# Editing a nanobody against the SUPV3L1 helicase ATP-binding domain

A protein surface that mixes hydrophobic side chains with charged ones asks a binder to shield the former from water while leaving the latter solvated or paired. The site considered here, formed by helices and loops in the ATP-binding domain of the human mitochondrial RNA helicase SUPV3L1, posed this problem for a 115-residue nanobody. All structures and binding effects described below were computed, and none was measured.

Target sequence: DARAMQRKIIFHSGPTNSGKTYHAIQKYFSAKSGVYCGPLKLLAHEIFEKSNAAGVPCDLVTGEERVTVQPNGKQASHVSCTVEMCSVTTPYEVAVIDEIQMIRDPARGWAWTRALLGLCAEEVHLCGEPAAIDLVMELMY

Starting nanobody: QLQLVESGGGLVQAGGSMRLSCAASRNVANLVMGWHRQAPGKQRELVAKIFGDVTNYADSVKGRFTISRDNTKNTVYLQMNSLKVEDTAVYYCAALDFAEGKRYWGQGTQVTVSS

Co-folded model of the target and the binder:
């Protein structure tokens, strides 16, 4: 009888590019497994490259590109993806959802809702503008 | 503008099963759909929610209840198995439009579980 894992939600607020993601990314790198979900393929690529350069094997998954770094295509412990591409069935220790205010976006917001509700992670780090906090709380309850 | 109508409630013996339905007045594929319940003297609590391929459940019902949807009928279901007396409550269908930040509620359907 497996007990449901309780997710810890940690919100990192601040303006875009303010360093608010730094602590979330450090937790991601130090974890046994993790997923980064970003709004842009260029940001996902940056995390992918930094992770692998630091000796933390990391796969890349975007709408246009899938790169596996382990031999024989074995899944790496870490993945960097655009938010639409995240797995909602793979368990992780740490998940990072970047630019959480995008949840209100008419075209792409569904992906942030899906990630927020569905990511299987012990800790879920949300990075974004403080104005998103109320909607996040409403979605959770 | 969005109407939600629950059906399927009633009396059931403990250990039994019941399926609730929630008919929506328009397409709800892009909304977070869910079920809440309110037992006598208690506050309304989340039971289950569904969005796309993602489902979440309250710990008290996990493994016993299943939320599902049929978008062709604009209908959301709650299959309730292994019912307990403490599941007795009025069950409400809810929809959340995340772009608007607006929540809609149905009128509720009574579920009574007898020992």
């Amino acid at each position: 009888d497996a007990r449901a894992m309780q997710r810890k939600i940690i919100f990192h607020s601040g303006p875009t590019n303010s360093g608010k993601t730094y602590h979330a990314i450090q937790k991601y790198f130090s974890a046994k497994s993790g997923v980064y979900c970003g709004p842009l393929k260029l940001l996902a690529h940056e995390i992918f490259e930094k992770s692998n350069a630091a000796g933390v094997p990391c796969d890349l998954v975007t709408g246009e590109e899938r790169v596996t770094v382990q031999p024989n295509g074995k899944q790496a412990s870490h993945v960097s993806c655009t938010v639409e591409m995240c797995s909602v069935t793979t368990p992780y220790e740490v998940a990072v959802i970047d630019e959480i205010q995008m949840i209100r976006d008419p075209a792409r917001g569904w992906a942030w809702t899906r990630a927020l509700l569905g990511l299987c992670a012990e800790e879920v780090h949300l990075c974004g503008e403080p104005a998103a906090i109320d909607l996040v709380m409403e979605l959770m309850y | 503008q969005l109407q939600l109508v629950e059906s399927g409630g009633g009396l059931v013996q403990a250990g039994g099963s019941m399926r609730l339905s929630c008919a929506a007045s328009r397409n709800v594929a892009n909304l977070v759909m869910g079920w809440h319940r309110q037992a006598p003297g208690k506050q309304r609590e989340l039971v289950a929610k569904i969005f796309g391929d993602v489902t979440n459940y309250a710990d008290s019902v996990k493994g016993r209840f299943t939320i599902s949807r049929d978008n062709t009928k604009n209908t959301v279901y709650l299959q309730m198995n292994s019912l307990k007396v403490e599941d007795t409550a009025v069950y409400y269908c809810a929809a959340l439009d995340f772009a608007e930040g607006k929540r809609y509620w149905g009128q509720g359907t009574q579920v009574t579980v007898s020992s």

Numbering is sequential along each chain and follows no antibody scheme. In the starting model, binder Val32 (CDR1), Phe51 and Val54 (CDR2), and Leu96 and Phe98 (CDR3) covered a target patch that included Trp110, Thr113, Leu117 and Leu139. Binder Asp53 and Arg103 formed salt bridges with target Arg114 and Glu138, respectively.

## F51W and F98W

With F51W and F98W, the modelled complex appeared far less stable than that of the starting design, which remained the current lead. Binder Phe51 had rested against target Trp110, Thr113 and Arg114, and binder Phe98 against target Thr113 and Leu139. The variant gave no reliable binding geometry. The larger rings may have been hard to accommodate, but their effects could not be separated.

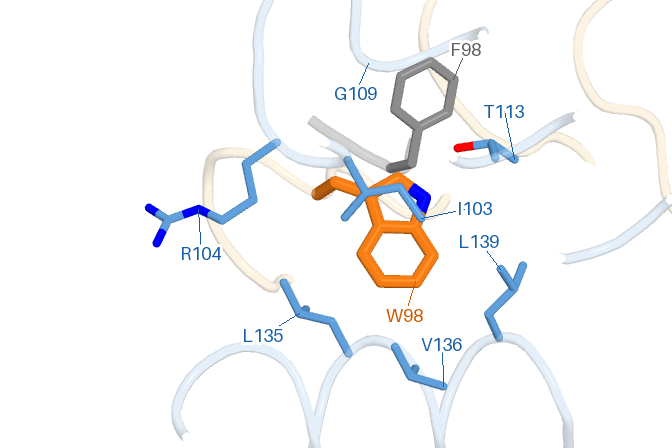
The F98W edit, with the old side chain in gray, the new one in orange, and target residues including Ile103, Thr113 and Leu139 in blue. Only one of the repeated predictions is pictured each time, with dashes for its possible hydrogen bonds; only those that persist from model to model count as bonds in the text.

## F98W

Given F98W alone, the nanobody probably bound less readily in the prediction, and the edit was dropped. Tryptophan could not be placed with confidence, so it was unclear what replaced the phenylalanine's contacts with target Thr113 and Leu139. One tentative reading was that an indole was too bulky for this position.

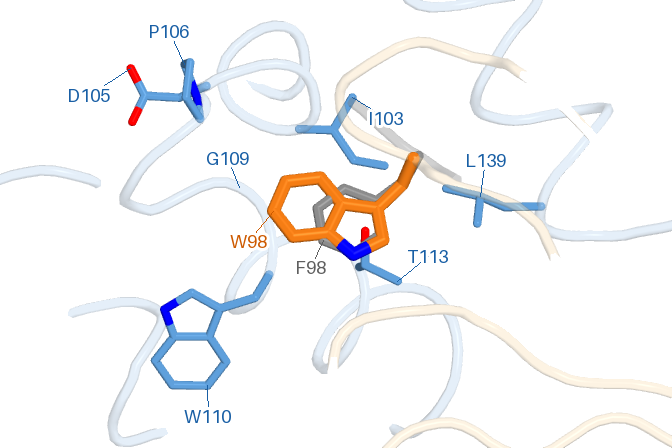
The F98W edit with target Pro106, Trp110, Thr113 and Leu139.

## A99G

Carrying A99G in CDR3, the binder was expected to attach about as firmly as the current lead, which was retained. Alanine and glycine both only grazed target Arg104, suggesting that the methyl group contributed little. Elsewhere, binder Leu46 gained contact with target Met5, while binder Asp53 lost its salt bridge to target Arg114.

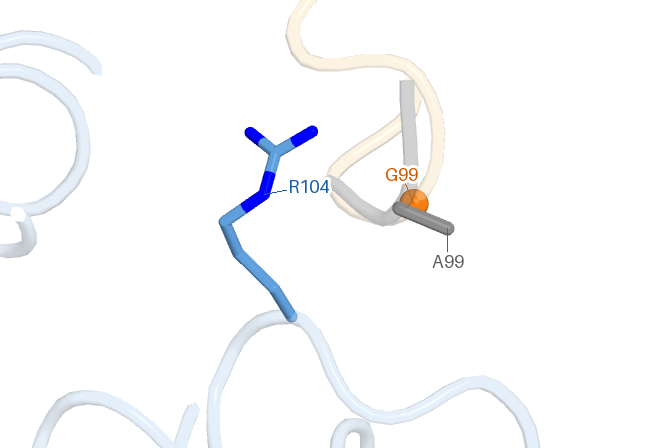
The A99G edit with target Arg104.

## V32W

The predicted affinity of the V32W variant came out far behind the current lead, and it was set aside. Binder Val32 had lain against target Leu117 and Leu139, a small aliphatic group meeting similar chemistry. No dependable arrangement emerged with tryptophan, plausibly because the space beside those leucines could not hold it.

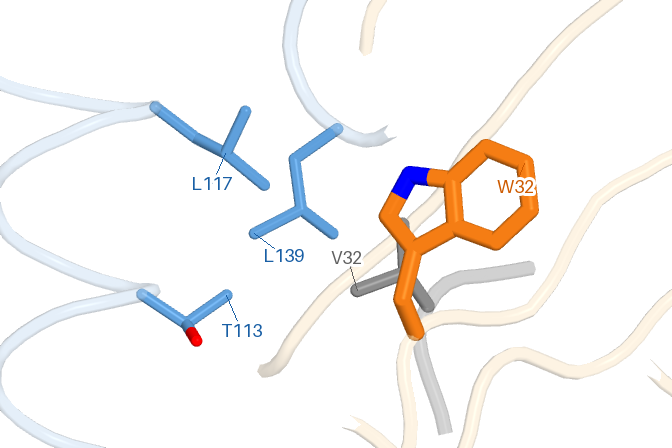
The V32W edit with target Thr113, Leu117 and Leu139.

## A99D and R103E

With A99D and R103E in CDR3, the computed complex appeared far less stable, and neither edit was kept. Binder Ala99 had only brushed target Arg104, but binder Arg103 had held target Glu138 through a salt bridge and a hydrogen bond to its backbone. The new geometry was uncertain. Repulsion between the introduced glutamate and target Glu138 was a reasonable explanation, although the aspartate could also have contributed.

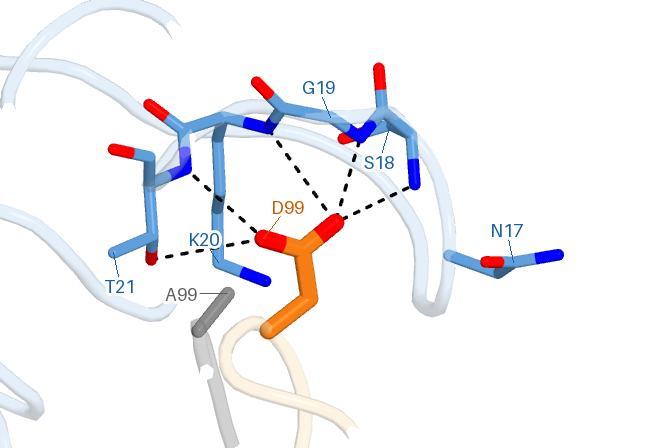
The A99D edit, with the old binder laid onto the new pose, beside target Asn17 to Thr21.

## N30R

After N30R in CDR1, the nanobody was predicted to bind more readily, and this variant became the current lead. Binder Asn30 had made no persistent contact, whereas the longer arginine donated a hydrogen bond to the backbone of target Pro106. Binder Thr55, Tyr57 and Lys62 also engaged target Arg3, so the gain may not have been purely local.

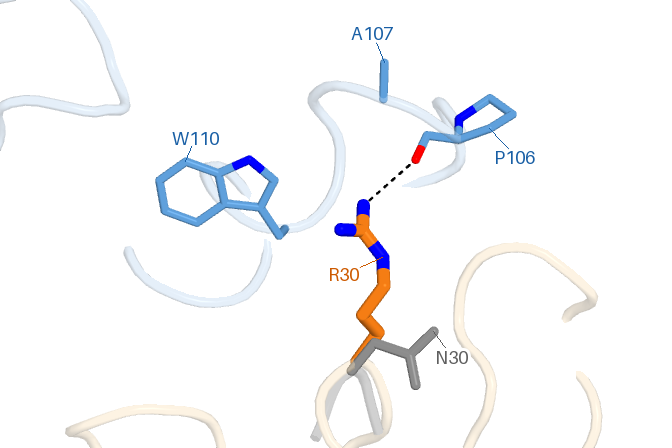
The N30R edit with target Pro106, Ala107 and Trp110.

## A99G and R103K

Carrying A99G and R103K, the binder was expected to attach less firmly, and the current lead stood. Binder position 99 still only skimmed target Arg104. The lysine preserved the salt bridge with target Glu138 but lacked the arginine's hydrogen bond to that residue's backbone. Since A99G alone had been neutral in the starting design, R103K was the likelier cause, perhaps because a guanidinium group can reach several acceptors more easily than an amine.

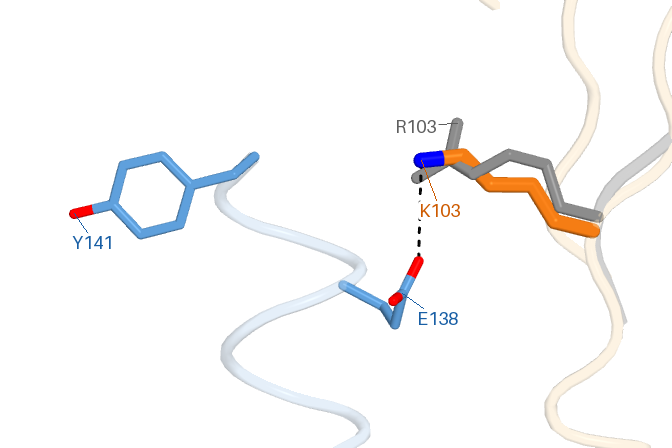
The R103K edit with target Glu138 and Tyr141.

## V54I

The computed affinity of the V54I variant came out far ahead, and the edit joined N30R in the current lead. Binder Val54 had touched target Val88, Leu117 and Gly118; isoleucine kept the leucine and glycine and exchanged Val88 for target Arg114.

Further away, binder Phe98 gained packing against target Val136 and Met140 and a backbone hydrogen bond to target Arg104, while binder Val32 and Lys49 lost contacts with target Leu139. The extra carbon may therefore have helped by reseating the wider interface.

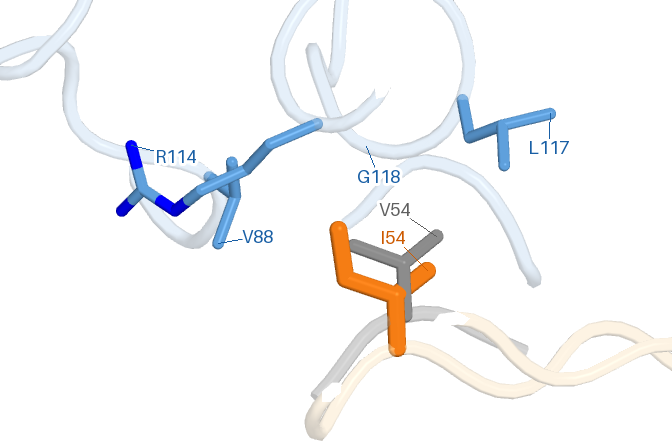
The V54I edit with target Val88, Arg114, Leu117 and Gly118.

## N56Q and D97S

With N56Q in CDR2 and D97S in CDR3, the modelled complex appeared more stable, and both edits were carried forward. Binder Asn56 had by then only marginal contact with target Arg3 and Leu117. Glutamine, one methylene longer, restored the hydrogen bond to the target Leu117 backbone seen in the starting design. Binder position 97 grazed target Leu139 before and after, though it shed a negative charge. Either edit could have supplied the benefit.

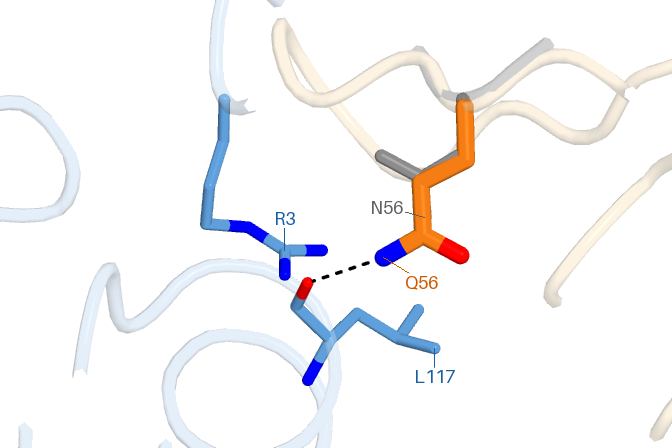
The N56Q edit with target Arg3 and Leu117.

## I54T and Q56M

Given I54T and Q56M, the nanobody was predicted to bind far less readily, and the pair was rejected. Threonine retained contact with target Leu117 but lost the isoleucine's packing against target Arg114 and Gly118. Methionine, which cannot donate a side-chain hydrogen bond, gave up the link to the target Leu117 backbone and lay against target Arg3 and Ala4. Both losses may have mattered, and new contacts from binder Tyr57 and Asp59 to target Arg3 evidently did not compensate.

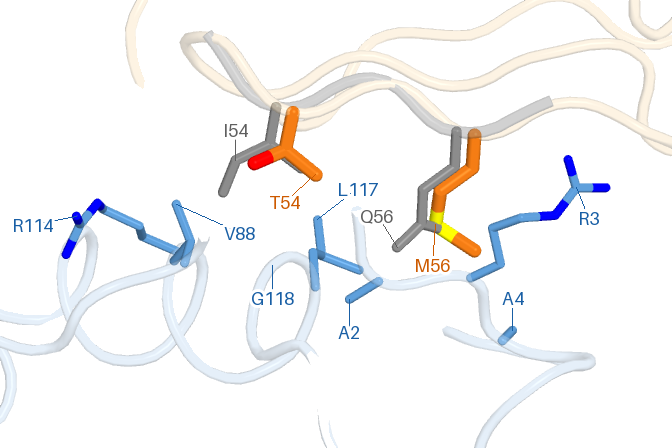
The I54T and Q56M edits with target Arg3, Ala4, Arg114, Leu117 and Gly118.

## F51Y and F98W

Carrying F51Y and F98W, the binder was expected to attach far less firmly, leaving the current lead unchanged. Binder Phe51 had covered target Trp110, Thr113, Arg114 and Leu117, while binder Phe98 had nestled among target Ile103, Thr113, Val136, Leu139 and Met140. The variant had no trustworthy pose. The earlier F98W result cast suspicion on the tryptophan, without clearing the tyrosine.

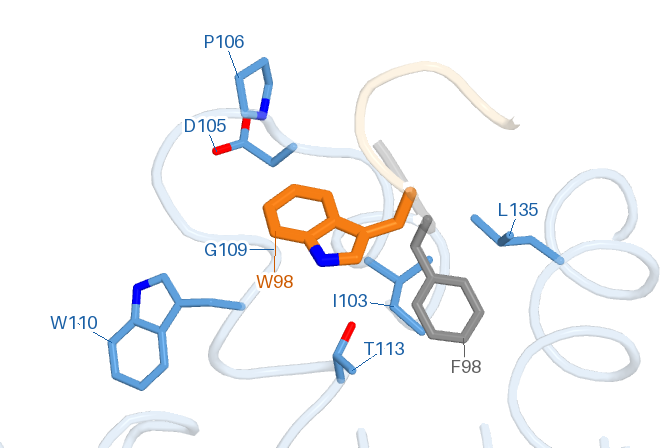
The F98W edit with target Ile103, Trp110, Thr113 and Leu135.

## G52D

The predicted affinity of the G52D variant came out about even with the current lead, and the edit was not adopted. Binder Gly52 in CDR2 had no lasting contact, and aspartate only brushed target Arg114, forming no salt bridge despite their opposite charges. Binder Ile54 and Thr55 gained contacts with target Arg3, while hydrogen bonds to target Leu117 and Arg104 were lost, in what may have been an even exchange.

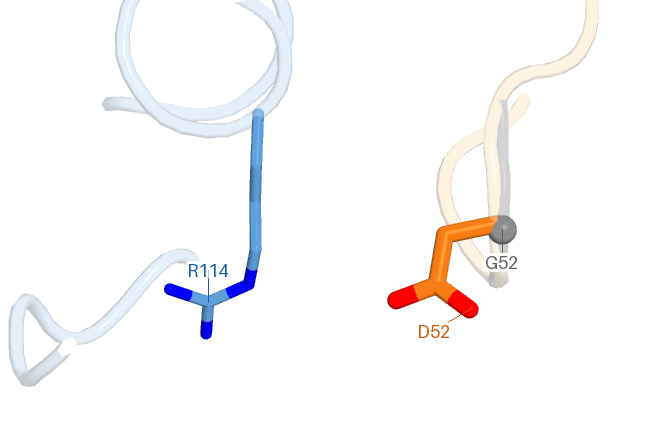
The G52D edit with target Arg114.

## R30N

With the reversion R30N, the computed complex appeared about as stable as the current lead, which kept its arginine. Binder Arg30 had come to rest against target Trp110, and asparagine again found no steady partner. Although N30R had helped earlier, the arginine seemed dispensable in this background, possibly because new contacts with target Arg3 and Leu139 offset its removal.

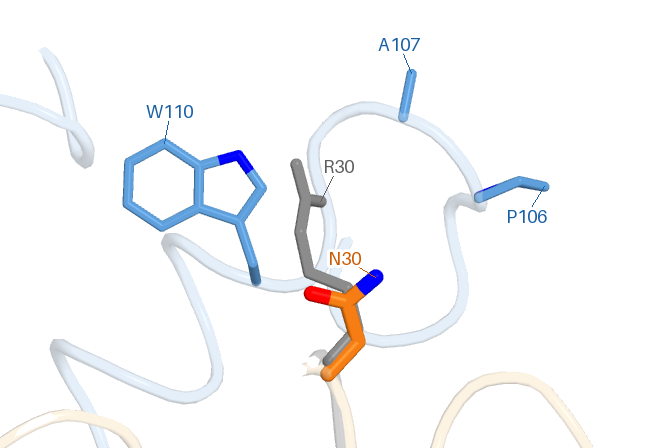
The R30N edit with target Pro106, Ala107 and Trp110.

## F51Y

After F51Y alone, the nanobody was predicted to bind slightly less readily, so phenylalanine stayed. Tyrosine still lay against target Thr113, Arg114 and Leu117, but replaced packing against target Trp110 with a hydrogen bond to its backbone. Binder Gln56 meanwhile lost its bond to target Leu117. The new bond may not have repaid that loss and the cost of desolvating a hydroxyl. So small a penalty suggested that the large one for F51Y with F98W had depended on the tryptophan.

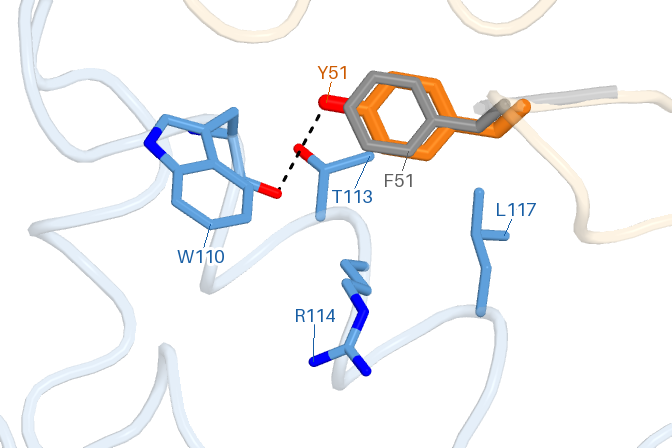
The F51Y edit with target Trp110, Thr113, Arg114 and Leu117.

## I54V

Carrying the reversion I54V, the binder was expected to attach with roughly equal firmness, and the current lead retained isoleucine. Valine traded target Arg114 for Val88 while keeping target Leu117 and Gly118, and binder Asp53 regained its salt bridge with target Arg114. The contacts did not fully explain why the large earlier gain from V54I was not undone; the intervening N56Q and D97S edits may have reduced the need for isoleucine.

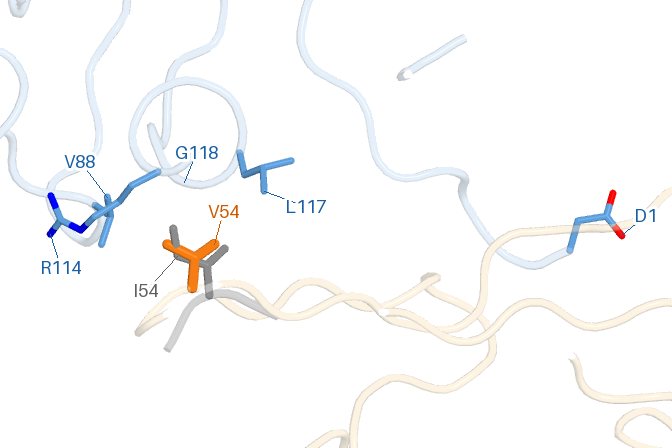
The I54V edit with target Val88, Arg114, Leu117 and Gly118.

## T55K and F98W

The modelled affinity of the variant with T55K and F98W came out far behind, and both edits were discarded. Binder Thr55 in CDR2 had lacked a stable contact, and lysine only skimmed target Asp1, Ala2 and Arg3. The pose shifted, with binder Trp98 lying against target Arg104, Asp105, Pro106, Gly109 and Trp110 instead of the largely hydrophobic cluster that had held phenylalanine. This was consistent with a ring too large for that space, although T55K was not examined alone.

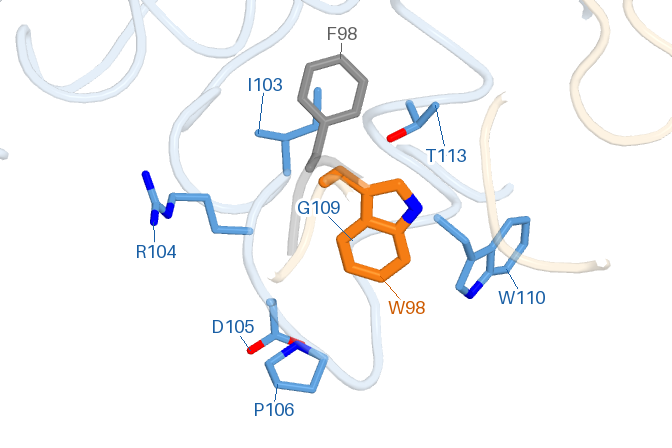
The F98W edit with target Arg104, Asp105, Pro106, Gly109 and Trp110.

## I54V and F98Y

With I54V and F98Y, the predicted complex appeared far less stable, and the current lead was kept. Binder Ile54 had packed around target Leu117 and binder Phe98 against target Val136, Leu139 and Met140, but neither replacement could be located reliably. Because I54V alone had been neutral in the same background, F98Y was the probable cause, perhaps through forcing a hydroxyl into nonpolar surroundings.

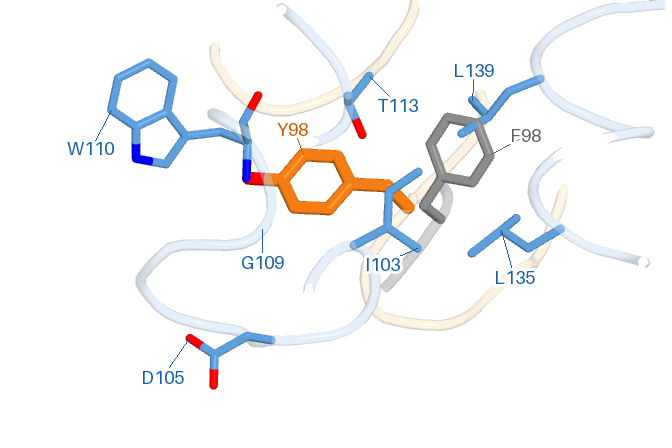
The F98Y edit with target Ile103, Thr113, Leu135 and Leu139.

## The design with N30R, V54I, N56Q and D97S

The best design overall carried N30R, V54I, N56Q and D97S. It was predicted to bind far better than the starting nanobody, and its interface was modelled with moderate confidence.

Final sequence: QLQLVESGGGLVQAGGSMRLSCAASRNVARLVMGWHRQAPGKQRELVAKIFGDITQYADSVKGRFTISRDNTKNTVYLQMNSLKVEDTAVYYCAALSFAEGKRYWGQGTQVTVSS

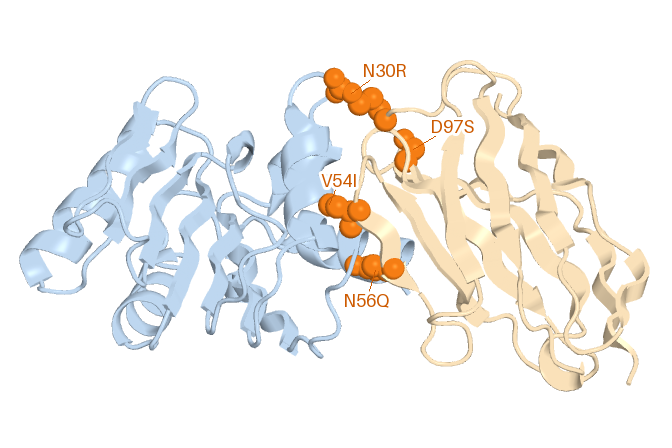
The whole final complex, with the target in pale blue, the binder in pale orange, and side chains that differ from the start as orange spheres.

The predictions favored an interface built on binder Phe98, set among target Ile103, Val136, Leu139 and Met140, and binder Phe51, laid along the target helix from Trp110 to Leu117. Around target Leu117, they favored compact aliphatic side chains: valine at binder position 32 and isoleucine at 54, where valine served equally well in the final background. Among polar residues, they preferred arginine at binder position 103, near target Glu138 and Leu139, and glutamine at binder position 56, which reached the target backbone but was introduced only alongside D97S. Binder Arg30 helped early and was later dispensable.

The predictions argued against tryptophan at binder positions 32 and 98, tyrosine at 98 and, mildly, tyrosine at 51. They also disfavored the pairs of edits that replaced binder Arg103 or that combined a polar residue at 54 with a nonpolar one at 56. Overall, they favored closely fitting hydrophobic side chains without added aromatic bulk, bordered by polar side chains long enough to reach the target's backbone.